# Point mutations in a nanobody against a stress-response A/B barrel protein

The target was a stress-response A/B barrel domain-containing protein from unclassified Acidobacteriota, modelled with the sequence: MRSLLRNICVVAVSGVVFTSGWLVGQQRAATQRTVVHAVAWTAKNDATPEGLEDFRRATETLVDTMPGLRRAWVGKLRQPLVVGDLRRDYGLILEFENLPTREAYSSHPNRVPWAAVWEKVRIPGSTNFDVLGE

The starting binder was a nanobody (VHH) of 121 residues: QVQLQESGGGLVQPGGSLRLSCAASGFTFSDNFMYWVRQAPEKGLEWVSTIAPDGDGTYYKESVKGRFTVSRDNAKNTLYLQMNSLKPEDAAQYYCATFILSSSGRFRYYRGQGTQVTVSS

The site was mostly helical and drew on two stretches of the target, E50 to P67 and H108 to K120. It combined charged residues (D54, R57, D64), neutral polar ones (T61, T65, N110) and nonpolar ones (A58, V112, P113, V117). Numbering runs sequentially along each chain and follows no antibody scheme.

Each mutant was made from, and compared with, the best design so far, termed the reference. All structures and binding effects were model predictions, and experiments might show otherwise.

## 1. F107Y

In the prediction, the F107Y mutant seemed to bind far less strongly than the reference. F107, in the binder's CDR3, had rested against target D54, A58 and V117, whereas the mutant could not be placed with confidence. The added hydroxyl was probably hard to accommodate in this partly nonpolar patch.

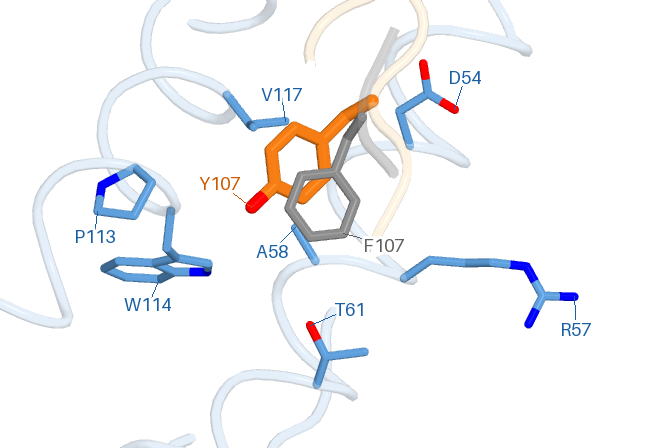
F107Y, with the old side chain in gray, the new one in orange and target residues, including D54, A58 and V117, in blue. The close-ups each come from a single predicted structure, whose polar contacts are dashed; the discussion ignores those that don't recur across predictions.

## 2. F33L

In silico, the affinity of the F33L mutant fell sharply relative to the reference. F33 in CDR1 had covered target V112, and no reliable binding geometry emerged with leucine. Hydrophobicity alone was apparently insufficient, perhaps because leucine lacks the ring's reach and flat face.

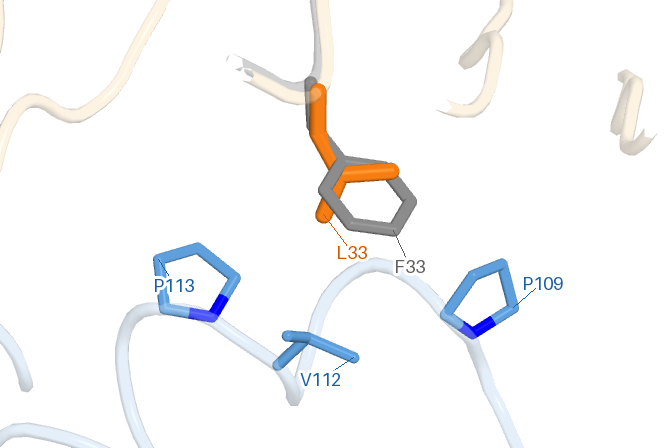
F33L beside target P109, V112 and P113.

## 3. Y109E

With Y109E, predicted binding weakened greatly. The binder's Y109, in CDR3, had lain against target T61 and D64 and hydrogen-bonded to the latter. The mutant's placement was uncertain, but glutamate would plausibly both lose the ring's packing and repel D64.

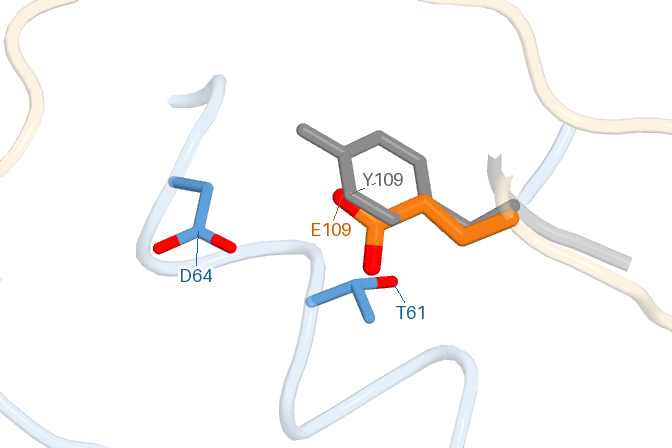
Y109E with target T61 and D64.

## 4. T50S

Predicted binding strength for the T50S mutant seemed far lower than for the reference. T50 in CDR2 had hydrogen-bonded to target N110, and the serine mutant had no well-defined pose. Since serine retains a hydroxyl, threonine's methyl group may have helped to orient that bond or fill the adjacent space.

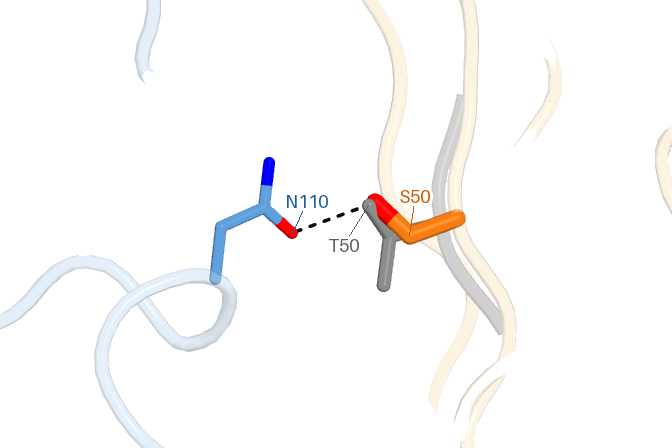
T50S next to target N110.

## 5. T50Q

The T50Q mutant appeared, as modelled, to bind much less strongly than the reference. No dependable complex showed what replaced the hydrogen bond to target N110. Glutamine can form such bonds, but was probably too long for a partner so close.

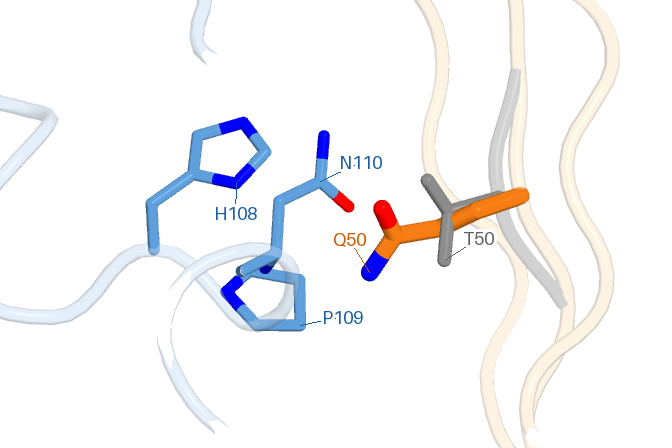
T50Q laid onto the reference pose, with target H108, P109 and N110.

## 6. R106N

The computed affinity of the R106N mutant declined steeply from that of the reference. R106 in CDR3 had formed a salt bridge with target D54, while also lying near the like charge of target R57. The mutant's contacts were unresolved, but losing the bridge presumably outweighed any relief from repulsion.

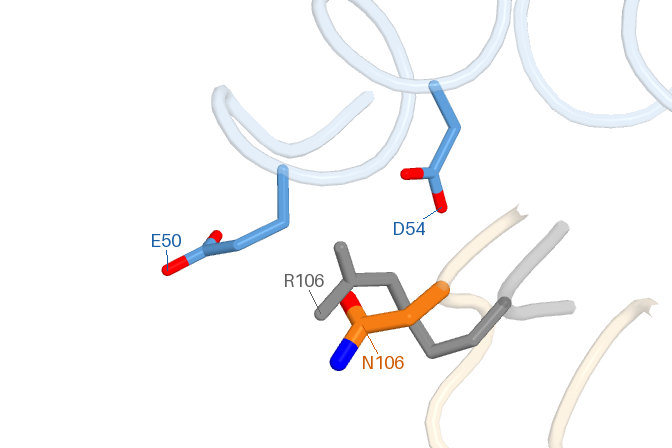
R106N with target E50 and D54.

## 7. Y35N

With Y35N, modelled binding became far weaker. Y35 in CDR1 had packed against target T65 and N110, and the mutant found no convincing position on the target. Asparagine was likely too short to span these residues, which belong to different stretches of the site.

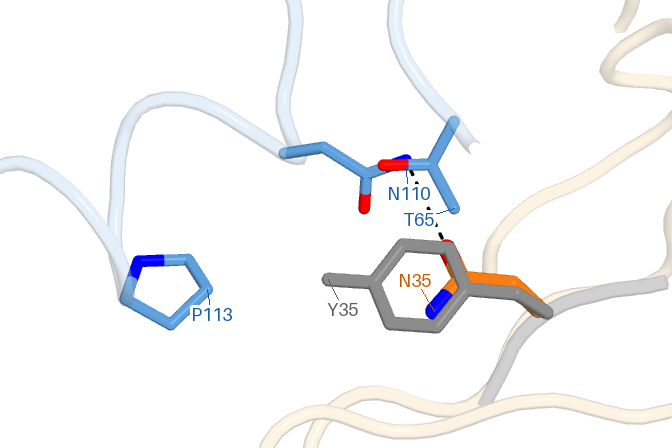
Y35N near target T65, N110 and P113.

## 8. F107L

Predicted binding for the F107L mutant seemed about level with the reference, and the mutation was not carried forward. Leucine kept the contacts with target A58 and V117, lost D54 and gained P113. An aromatic ring thus appeared dispensable here, provided that the replacement fitted the nonpolar surface.

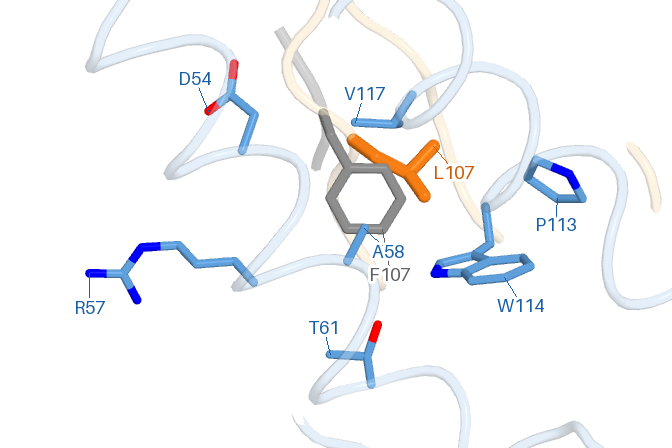
F107L among target D54, A58, P113 and V117.

## 9. R108K

It seemed from the model that the R108K mutant bound less strongly than the reference. The binder's R108, in CDR3, had made no persistent contact with the target, yet the lysine mutant lacked a trustworthy pose. Charge was conserved, and the contacts did not explain the decline.

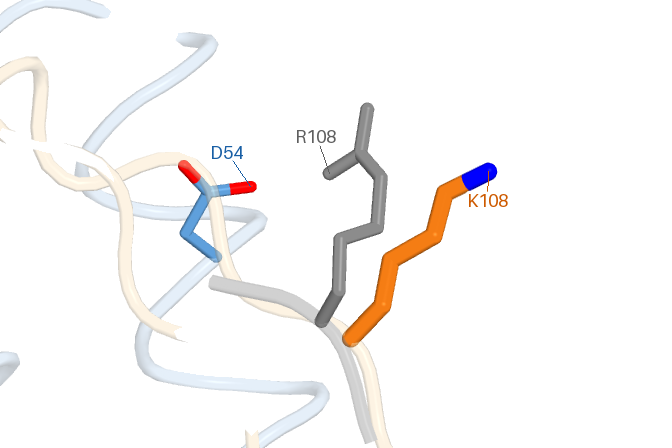
R108K with target D54.

## 10. L101I

In silico, the affinity of the L101I mutant improved, and it became the reference. L101 in CDR3 had only grazed target A116 and V117, and isoleucine made similarly faint contact with target K120. These contacts hardly accounted for the gain, although the β-branched side chain may have steadied the loop.

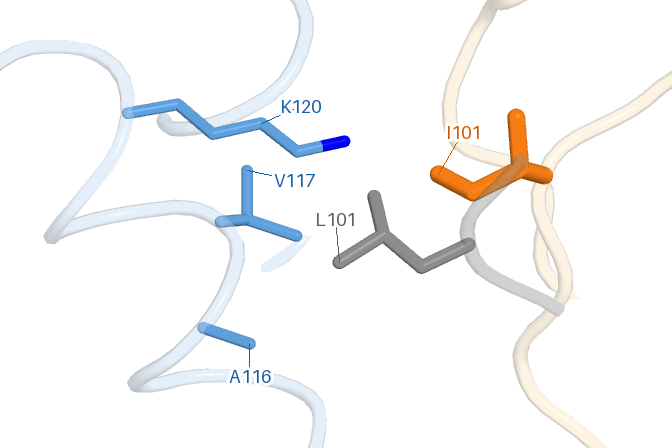
L101I beside target A116, V117 and K120.

## 11. R108G

With R108G added to L101I, predicted binding improved, and the double mutant became the reference. In the L101I design, the binder's R108 had sat close to the positive charge of target R57. Glycine merely brushed R57, while the backbone of binder F107 gained a hydrogen bond to it. Removing the repulsion, which lysine would not have done, probably let the loop settle closer.

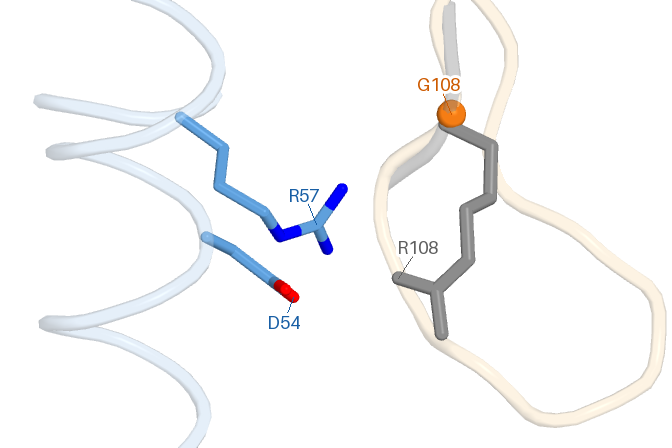
R108G with target D54 and R57.

## 12. F99E

Computed binding strength for the F99E mutant seemed far below that of the reference. F99 in CDR3 had contacted target T61, T65 and P113, and the mutant gave no credible complex. Burying a carboxylate against these uncharged residues would probably cost hydration with little compensation.

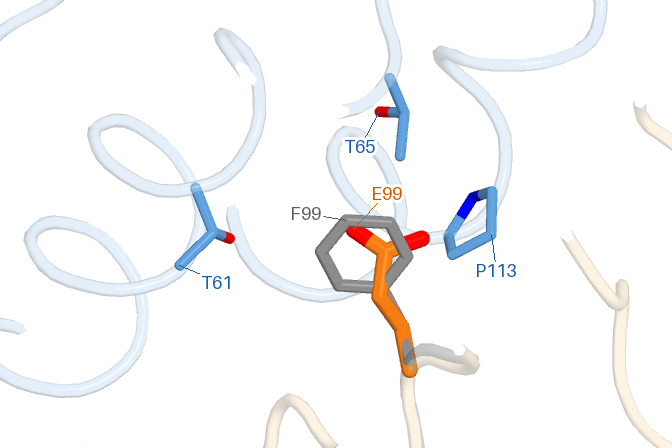
F99E near target T61, T65 and P113.

## 13. T50H

The T50H mutant was predicted to bind much more weakly than the reference. Binder T50 had both hydrogen-bonded to and packed against target N110, whereas histidine left the binding mode undetermined. Together with serine and glutamine, this suggested a closely fitted position where polarity could not substitute for threonine's shape.

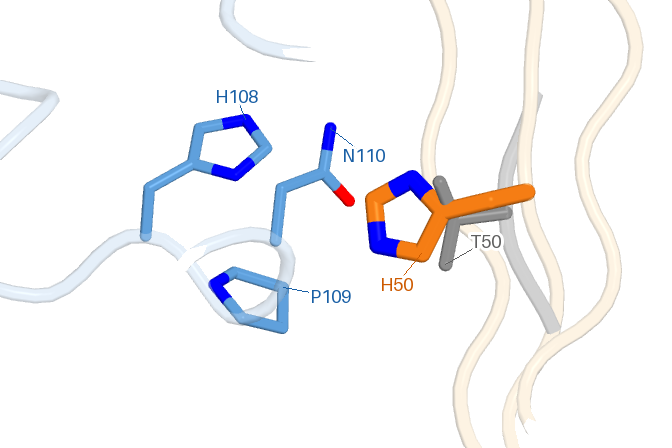
T50H beside target H108, P109 and N110.

## 14. F107E

The modelled affinity of the F107E mutant dropped far below that of the reference. Binder F107 had packed against target D54, R57, A58 and V117, with backbone hydrogen bonds to D54 and R57. No reliable pose remained, perhaps because glutamate brought negative charge near D54 and covered the nonpolar residues poorly.

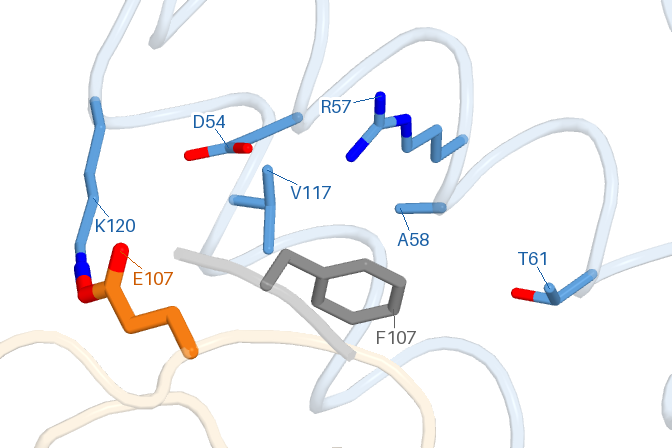
F107E among target D54, R57, A58 and V117.

## 15. F107I

With F107I, predicted binding weakened severely. The mutant could not be positioned securely on the patch around target A58 and V117 that phenylalanine had covered. Given the earlier tolerance of leucine, branching next to the backbone may have disturbed the packing or the backbone hydrogen bonds. Leucine had, however, been tested in a different reference.

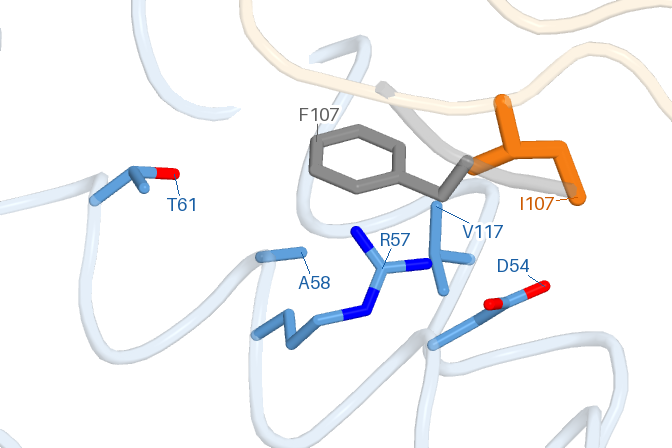
F107I laid onto the reference pose, with target D54, R57, A58 and V117.

## 16. F99P

Predicted binding strength for the F99P mutant seemed higher than for the reference, and the mutation was kept alongside L101I and R108G. Proline retained the contact with target P113 but gave up T61 and T65. Elsewhere, binder F33 reached target P113, and binder Y109 gained target T65 while losing its packing and hydrogen bond with D64. The compact, rigid proline may have shaped CDR3 so that these aromatic residues could share the surface F99 had occupied.

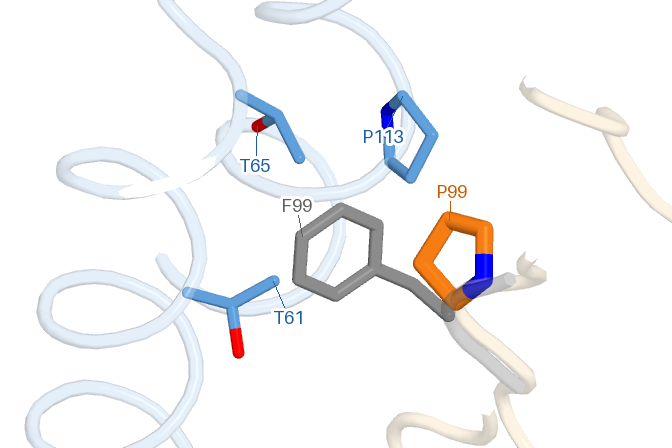
F99P with target T61, T65 and P113.

## 17. Y109E

Made again in the new reference, Y109E seemed to leave predicted binding far weaker. Binder Y109 had now been resting on target T61 and T65, and the mutant again had no dependable placement. Because this reference already lacked the hydrogen bond to target D64, lost ring packing or the added charge was the likelier cause.

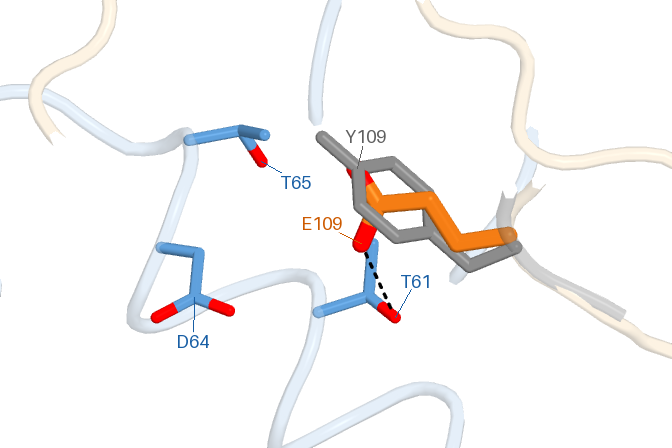
Y109E beside target T61, D64 and T65.

## The best design and the preferences of the site

The highest-ranked design carried F99P, L101I and R108G, and was predicted to bind far better than the starting nanobody. Its sequence was: QVQLQESGGGLVQPGGSLRLSCAASGFTFSDNFMYWVRQAPEKGLEWVSTIAPDGDGTYYKESVKGRFTVSRDNAKNTLYLQMNSLKPEDAAQYYCATPIISSSGRFGYYRGQGTQVTVSS

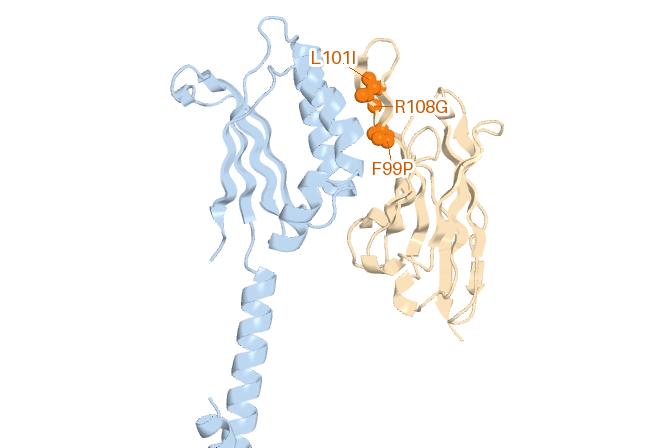
The whole final complex, with the target in pale blue, the binder in pale orange and the side chains that differ from the start as orange spheres.

This complex was modelled with confidence. Binder I101 now packed against target A116 and V117, and binder F107 kept its backbone hydrogen bond to D54, though not that to R57. Binder L45 met target D64, binder W47 met T65, P67, H108 and N110, and binder Y59 met P109, but these binder positions were never varied.

The predictions favored aromatic side chains at binder positions 33, 35 and 109, covering the target surface around V112, P113, N110, T65 and T61. They also favored threonine at 50 to hydrogen-bond with target N110, arginine at 106 to pair with target D54, and phenylalanine at 107 over target A58 and V117, where leucine was comparable in the starting design. Elsewhere in CDR3 they preferred proline at 99, isoleucine at 101 and glycine at 108.

They disfavored glutamate at binder positions 99, 107 and 109, tyrosine or isoleucine at 107, and a positive side chain at 108, near target R57. The smaller residues tried at 33, 35 and 106, and every replacement tried at 50, were likewise predicted to weaken binding greatly.